How does a small helical protein hold on to a surface made largely of leucine, valine, alanine and proline? Nonpolar side chains offer few directional bonds, so a partner has to match their shape while satisfying the polar groups scattered among them. That was the problem posed by our target, the Trk system potassium uptake protein TrkA from Micrococcaceae, possibly a single domain of it.

The target sequence was: MDVAVSTPRLMTALVEEAVEVGDVVRLLTLQAGGATLVEYTVPEDHPVIGYRVDHVQWPTDTVLTAILRDGAPIAPSADVVLEGSDELFFITTIAGEDQIRALFA

The starting binder, 72 residues forming two helices joined by a loop, was: HDDDDEEEIRRLRRRIRLLMAILMSLADILRNRRDQLSPELVEAIEEAFDQLFEQYEEAEAELAAAEARARQ

Predicted starting complex, target first:
């Protein structure tokens, strides 16, 4: 059972970490390139609301991988329009986390 | 007791759906956008895919076990 105990902690971080609206939450740290999987929840009154995914200038070395809306994942295609309470998931670098934070500031 | 199993099953299903969505997006990025990304980010995406796929397999196994317990 020792292997099962070490693995659930990563799964717990993906599911049970408190989602903080308007802040970048690191979900997983990757060995390659100092990369991380991070989450950002769009505040209800953020100026980015109404913009298409392809109209946002995402940071270099950052990839939007998923959007959760109303509890369901949405593919982040170029024509998706961002809404309040959208949960955005990125693969990025440590520097990219700060750039995501600055982008939504 | 039985409420705990139902909540666990719901959490696992949500996790599995999210993991699969991210995995499919990463695969699409590697297939269609590799030349647009730095080599460092491509390597990170490949690592993320491997780690998240492992998490996905573990979550599927845990879901199967939780579903089996709930049937008893």
């Amino acid at each position: 059972m020792d292997v099962a105990v070490s693995t659930p902690r990563l799964m717990t971080a993906l599911v049970e970490e408190a989602v903080e609206v308007g802040d970048v939450v690191r979900l997983l740290t990757l060995q390659a390139g100092g990369a991380t999987l991070v989450e950002y929840t769009v505040p209800e009154d953020h100026p980015v609301i109404g913009y298409r995914v392809d109209h946002v200038q995402w940071p270099t070395d950052t990839v939007l991988t998923a959007i959760l809306r109303d509890g369901a994942p949405i593919a982040p295609s170029a024509d998706v329009v961002l809404e309040g309470s959208d949960e955005l998931f990125f693969i990025t670098t440590i520097a990219g986390e700060d750039q995501i934070r600055a982008l939504f500031a | 007791h039985d409420d705990d199993d139902e909540e666990e099953i719901r959490r696992l299903r949500r996790r599995i759906r999210l993991l699969m969505a991210i995995l499919m997006s990463l695969a699409d990025i590697l297939r269609n956008r590799r030349d647009q990304l730095s080599p460092e980010l491509v390597e990170a995406i490949e690592e993320a895919f491997d780690q998240l796929f492992e998490q996905y397999e573990e979550a599927e196994a845990e879901l199967a076990a939780a579903e089996a317990r709930a049937r008893q």

Every structure and outcome here was computed rather than measured, so any statement about binding is a prediction.

At the outset, the binder's first helix ran from the target's Met11 and Val15 past Pro73 to Thr65 and Val63. Its second helix lay against the target's Leu28, Leu37 and Ile91 and the loop from Leu30 to Ala32. Each variant was compared with the parent sequence, meaning the best design up to that point.

We began with p.Leu26Val/p.Arg33Leu/p.Glu47His, which the calculation strongly disfavored. In the parent, binder Leu26 rested on target Thr65, Arg33 grazed target Val63, and Glu47 hydrogen-bonded to the backbone of target Gln31 and Ala32. The variant could not be placed reliably. A carboxylate suits exposed backbone amides, and histidine may have been a poor replacement, although the three substitutions could not be separated.

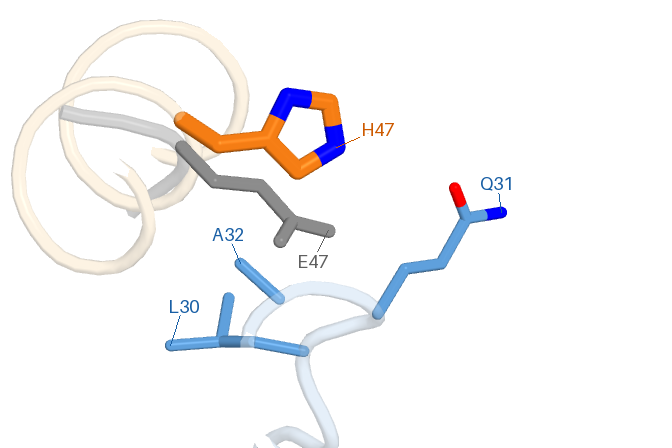
Here p.Glu47His is laid onto the parent's pose by target Leu30, Gln31 and Ala32, with the old side chain gray, the new orange and target residues blue. Here and below, any dashes link polar atoms that lie close in one sampled model; some don't hold up in repeat predictions, and the text doesn't count them.

With p.Arg17Tyr/p.Gln55Trp, the prediction hardly moved. Tyrosine packed against target Pro73, which the arginine had only brushed, and tryptophan exchanged the glutamine's contact with target Met11 for Val5 and Leu28. Meanwhile, binder Leu18 lost target Phe89 and binder Leu52 lost target Leu28, so gains and losses may have cancelled. The parent stayed.

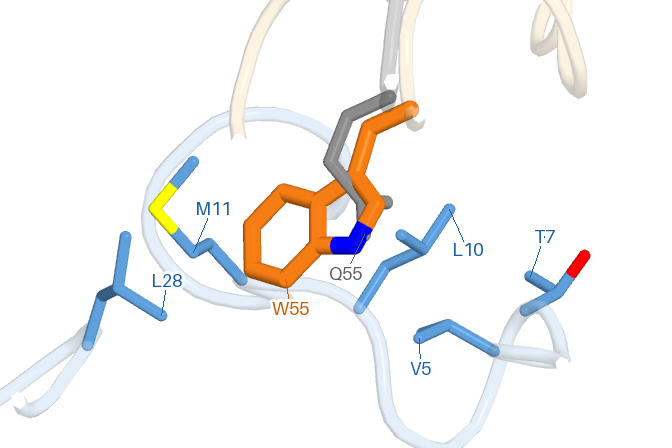
The substitution p.Gln55Trp appears with target Val5, Met11 and Leu28.

The variant p.Arg15Gly/p.Ile22Val/p.Ala48Gly also came out about level. Glycine at 15 gave up the arginine's packing on target Met11 and Val15, position 22 stayed at the fringe of target Thr65 and Ala66, and glycine at 48 only skimmed target Leu30. Some other packing disappeared, while binder Ser38 gained a backbone hydrogen bond to target Asp61. Apparently none of the three original side chains was indispensable.

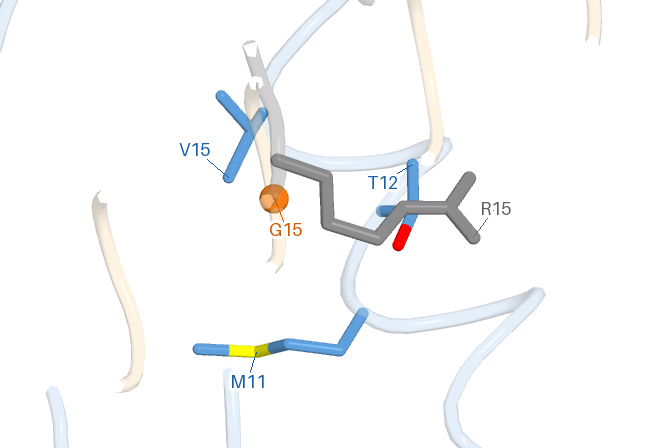
Target Met11, Thr12 and Val15 are drawn around p.Arg15Gly.

Then came p.Ala21Tyr/p.Ala48Leu/p.Ala59Met, heavily disfavored and without a dependable pose. Binder Ala21 had sat against target Pro73 and Ala48 against target Leu30, whereas Ala59 had no steady partner. An alanine in direct contact often has little space around it, so crowding at 21 or 48 was a plausible cause.

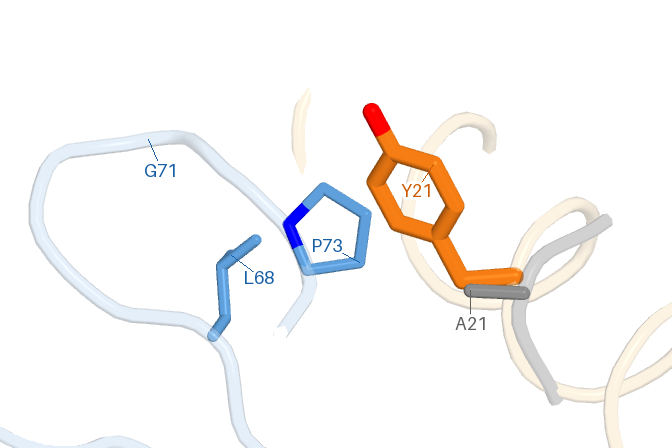
This view shows p.Ala21Tyr with target Leu68, Gly71 and Pro73.

On its own, p.Arg17Tyr was neither favored nor disfavored. The ring lay on target Ala72 and Pro73, where the arginine had merely grazed Gly71 and Pro73. Aromatic rings often stack well on proline, but this added contact brought no predicted benefit and was not kept.

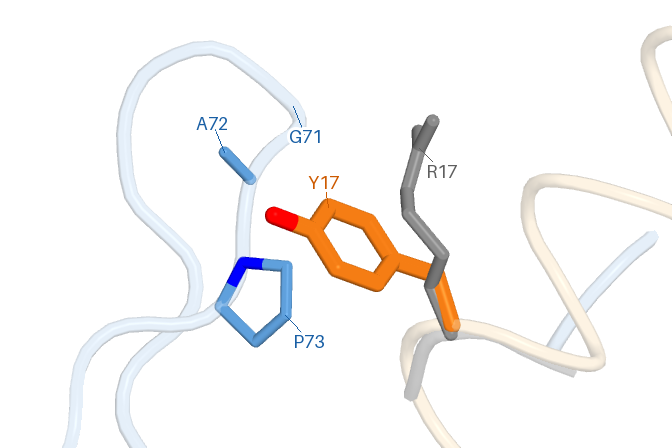
The substitution p.Arg17Tyr is seen beside target Gly71, Ala72 and Pro73.

The calculation disfavored p.Ile22Val/p.Ala44Ile/p.Glu47Asp, and the binder's position became uncertain. Valine at 22 had already been tolerated in another combination, which shifted suspicion to the second helix. Isoleucine may have crowded target Leu30, Ala32 and Ala35, which Ala44 lightly touched. Aspartate kept the charge of Glu47 but, being one methylene shorter, may have fallen short of the target backbone.

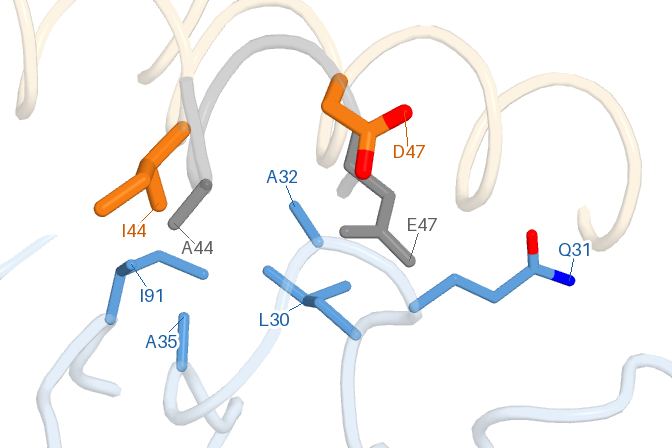
Target Leu30, Gln31, Ala32 and Ala35 accompany p.Ala44Ile/p.Glu47Asp.

Next, p.Leu18Val/p.Leu52Tyr was disfavored by a wide margin, with no trustworthy pose. Both leucines had occupied hydrophobic patches, binder Leu18 on target Leu68 and Phe89, and binder Leu52 on target Leu28 and Leu37. Valine has less reach and is less comfortable in a helix, while tyrosine brings a broad ring and a hydroxyl. Either could have spoiled the fit.

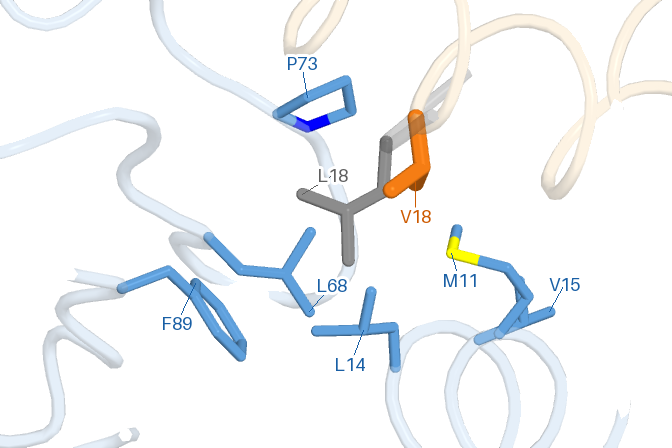
The substitution p.Leu18Val is pictured with target Met11, Leu68 and Phe89.

For p.Ser25Ile/p.Leu41His/p.Gln55Val, the verdict was sharply unfavorable, and no convincing complex emerged. Binder Ser25 had hydrogen-bonded to the backbone of target Thr65, which an isoleucine side chain cannot do. Leu41 had packed on target Asp61 and Val63, and Gln55 on target Met11. Covering a backbone polar group without a partner is costly, so the serine's loss was one reasonable explanation.

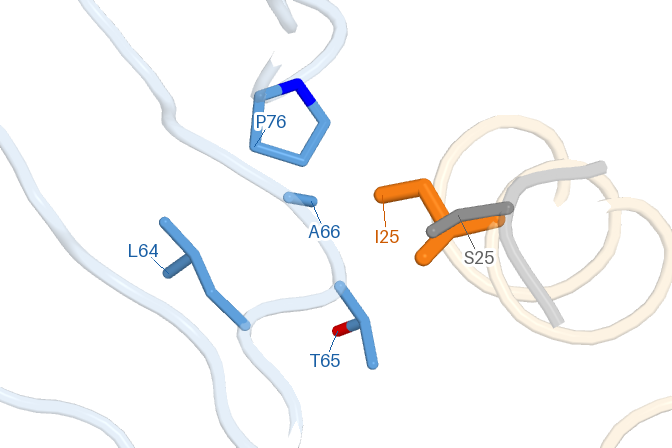
Laid onto the parent's pose, p.Ser25Ile is shown with target Leu64, Thr65 and Ala66.

The calculation came down firmly against p.Leu19Phe/p.Leu52Lys/p.Gln55Tyr, leaving the pose unresolved. Rings replaced binder Leu19 and Gln55, both of which had touched target Met11, and a charged lysine replaced the leucine facing target Leu28 and Leu37. Since tryptophan had been accommodated at 55, bulk there seemed a less likely culprit than charge at 52 or crowding at 19.

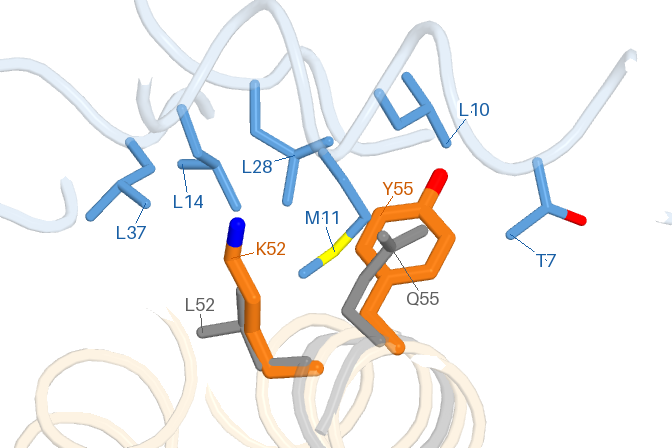
The pair p.Leu52Lys/p.Gln55Tyr is overlaid on the parent's pose near target Met11, Leu28 and Leu37.

The combination p.Leu18Phe/p.Glu47Tyr/p.Gln51His was disfavored and could not be positioned with confidence. It enlarged the side chain facing target Leu68 and Phe89, removed the carboxylate that bonded to the target loop, and altered a glutamine that had only skirted target Leu28 to Leu30. Positions 18 and 47 again came under suspicion, though neither was isolated.

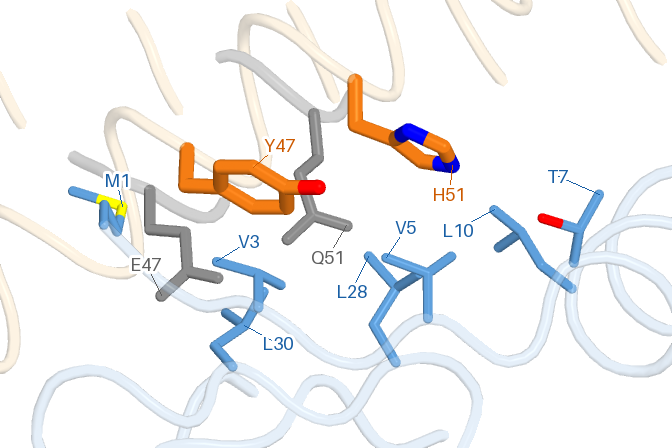
The pair p.Glu47Tyr/p.Gln51His is drawn with target residues including Leu10, Leu28 and Leu30.

The single substitution p.Gln55Leu was favored by the calculation and became the parent sequence. Curiously, the leucine only brushed target Leu10 and Leu28, whereas the glutamine had packed on Met11. Elsewhere along the helix, binder Ile45 gained target Val63, Ala48 gained Ile91 and Gln51 gained Leu30, while packing on target Leu28, Gln31 and Ala32 loosened. A nonpolar residue with high helix propensity may have let the whole helix settle better.

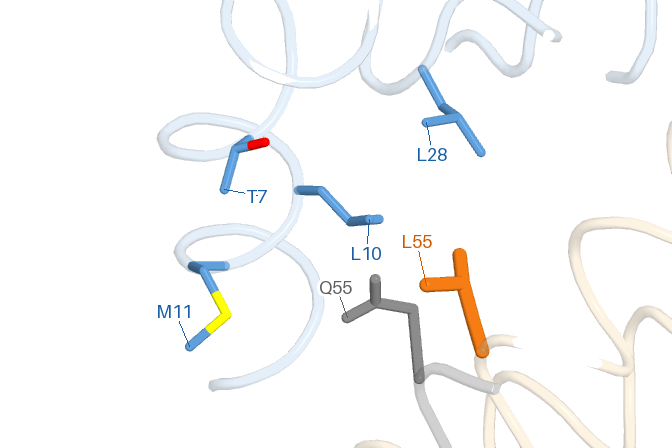
Target Thr7, Leu10, Met11 and Leu28 surround p.Gln55Leu.

On that background, p.Glu54Val made no appreciable difference. Neither side chain had a lasting target contact, and although binder Leu52 regained target Leu28, the substitution was not adopted.

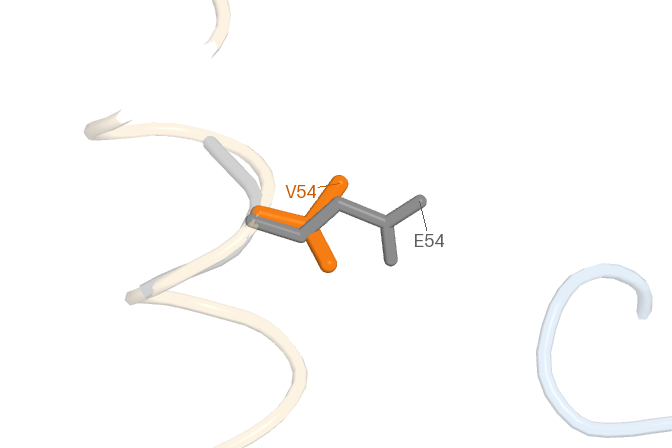
The substitution p.Glu54Val is shown with the old binder laid onto the new pose and no target residue close enough to draw.

The pair p.Arg17Ile/p.Ala48Leu was strongly disfavored. Isoleucine kept the contact with target Pro73 that Arg17 made in this parent, and leucine added target Leu37 to the alanine's Leu30 and Ile91. But the pose shifted, and binder Leu18, Ser25 and Ile45 lost their packing on target Phe89, Thr65 and Val63, respectively. The leucine may have acted as a wedge. That reading fitted the earlier Leu48 variant and the tolerance of glycine there, although Leu48 was never tested alone.

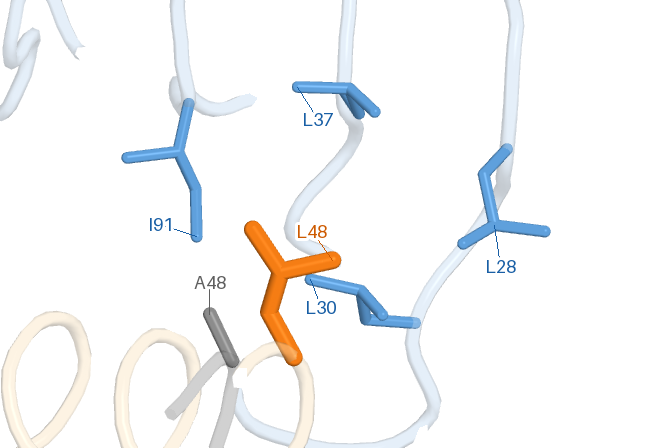
The substitution p.Ala48Leu is seen among target Leu28, Leu30, Leu37 and Ile91.

The calculation favored p.Arg15Ala/p.Ala21Val, and both substitutions were carried forward. Alanine at 15 kept target Met11 while giving up the arginine's contact with Leu14. Valine at 21 held target Pro73 and also reached Ala66. On the other helix, binder Leu55 now packed on target Thr7, and Ala59 on Met11. Valine perhaps filled a space too small for tyrosine, but removing the long, charged arginine could also have helped.

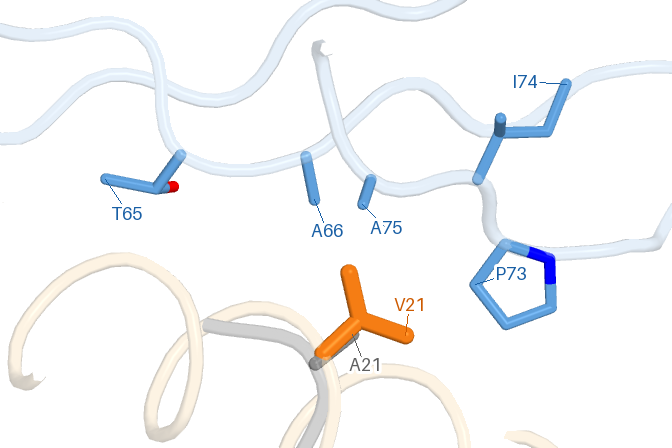
This close-up shows p.Ala21Val with target Thr65, Ala66, Pro73 and Ala75.

With p.Arg14Val, the predicted binding was essentially unchanged. The valine kept the arginine's contact with target Val15 and added Pro73. That nonpolar setting accepted it without any evident reward, and the parent was retained.

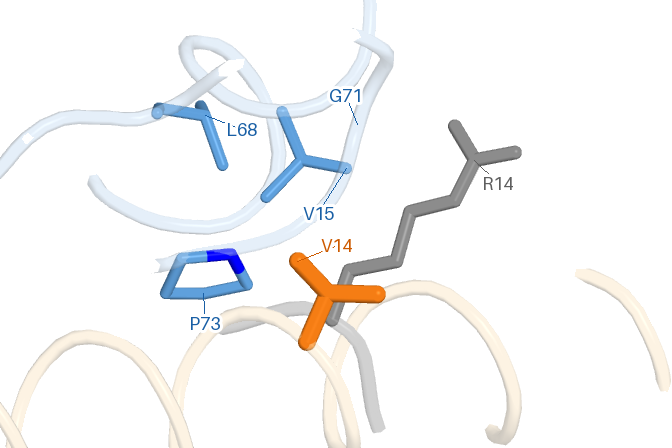
Target Val15, Leu68, Gly71 and Pro73 frame p.Arg14Val.

The calculation was indifferent to p.Glu57Ser. Neither glutamate nor serine engaged the target steadily, and binder Ala59 slipped off target Met11 without an apparent penalty. This substitution was also set aside.

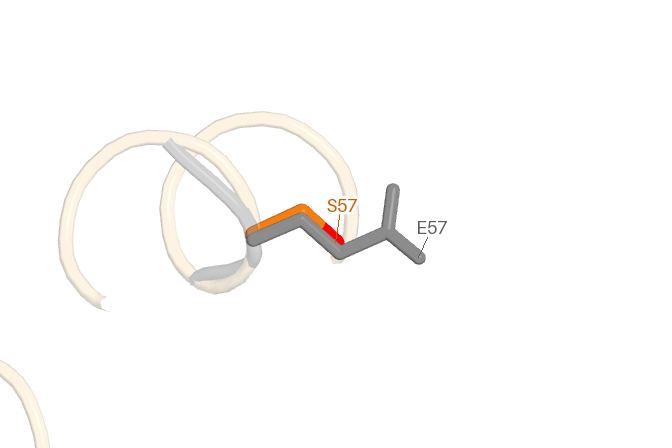
The substitution p.Glu57Ser appears with no target residue near enough to draw.

The variant p.Arg14Val/p.Ile29Val/p.Leu37Tyr was favored and replaced the parent. Val14 again touched target Val15 and Pro73, while the smaller Val29 and the larger Tyr37 both packed on target Val63, as their predecessors had. The pose shifted, moving binder Arg11 from target Val15 to Thr12 and Glu16, and drawing Leu18 and Leu19 off target Leu14. It also brought binder Glu7 near the like charge of target Glu16. Because Val14 alone had been neutral, the gain probably required one or both changes around Val63, though the contacts did not reveal how.

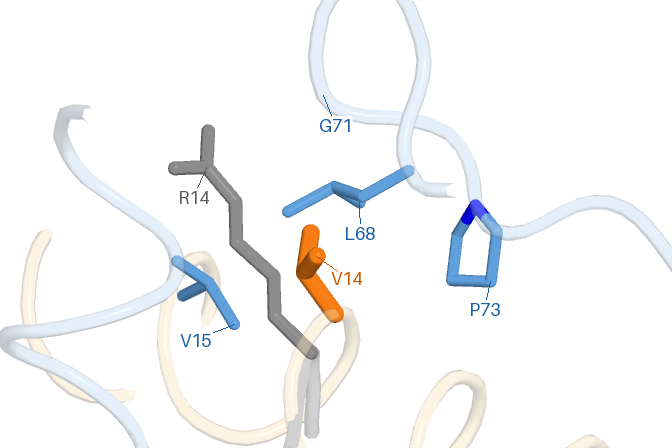
The substitution p.Arg14Val is shown in this variant with target Val15, Leu68, Gly71 and Pro73.

That variant was the best design overall, favored far above the starting sequence and with a confidently predicted interface. It carried p.Arg14Val/p.Arg15Ala/p.Ala21Val/p.Ile29Val/p.Leu37Tyr/p.Gln55Leu.

Its sequence was: HDDDDEEEIRRLRVAIRLLMVILMSLADVLRNRRDQYSPELVEAIEEAFDQLFELYEEAEAELAAAEARARQ

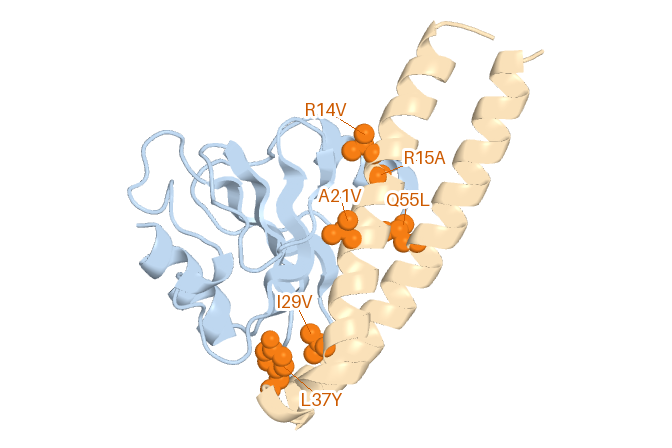
The whole final complex has the target in pale blue and the binder in pale orange, with side chains that differ from the start as orange spheres.

So what did this target want from a binder? The predictions favored a closely fitted nonpolar core, with binder Leu18 on target Met11, Pro73 and Phe89, Leu19 on Met11, and Leu52 on target Leu28 and Leu37. Around it they favored compact side chains, namely Ala15 by target Met11, Val21 by Ala66 and Ala48 by Leu30. Binder Val29 and Tyr37 covered target Val63, and leucine at 55, the one substitution favored on its own, ended up against target Thr7 and Pro8.

The favored designs also kept their polar anchors, binder Ser25 bonding to the backbone of target Thr65, and Glu47 to that of Gln31 and Ala32. In the final model, binder Ser38 bonded to target Asp61, and salt bridges joined binder Arg11 to target Glu16 and binder Glu62 to target Arg9, though none of these was tested directly.

The predictions argued against replacing Leu18, Leu52, Ser25 or Glu47, enlarging Ala48, or putting a ring at 21, with the caution that each lesson came from combined substitutions. The changes tried at 54 and 57, and tyrosine at 17, earned nothing. Above all, the calculation favored side chains sized to let both helices sit against the target together.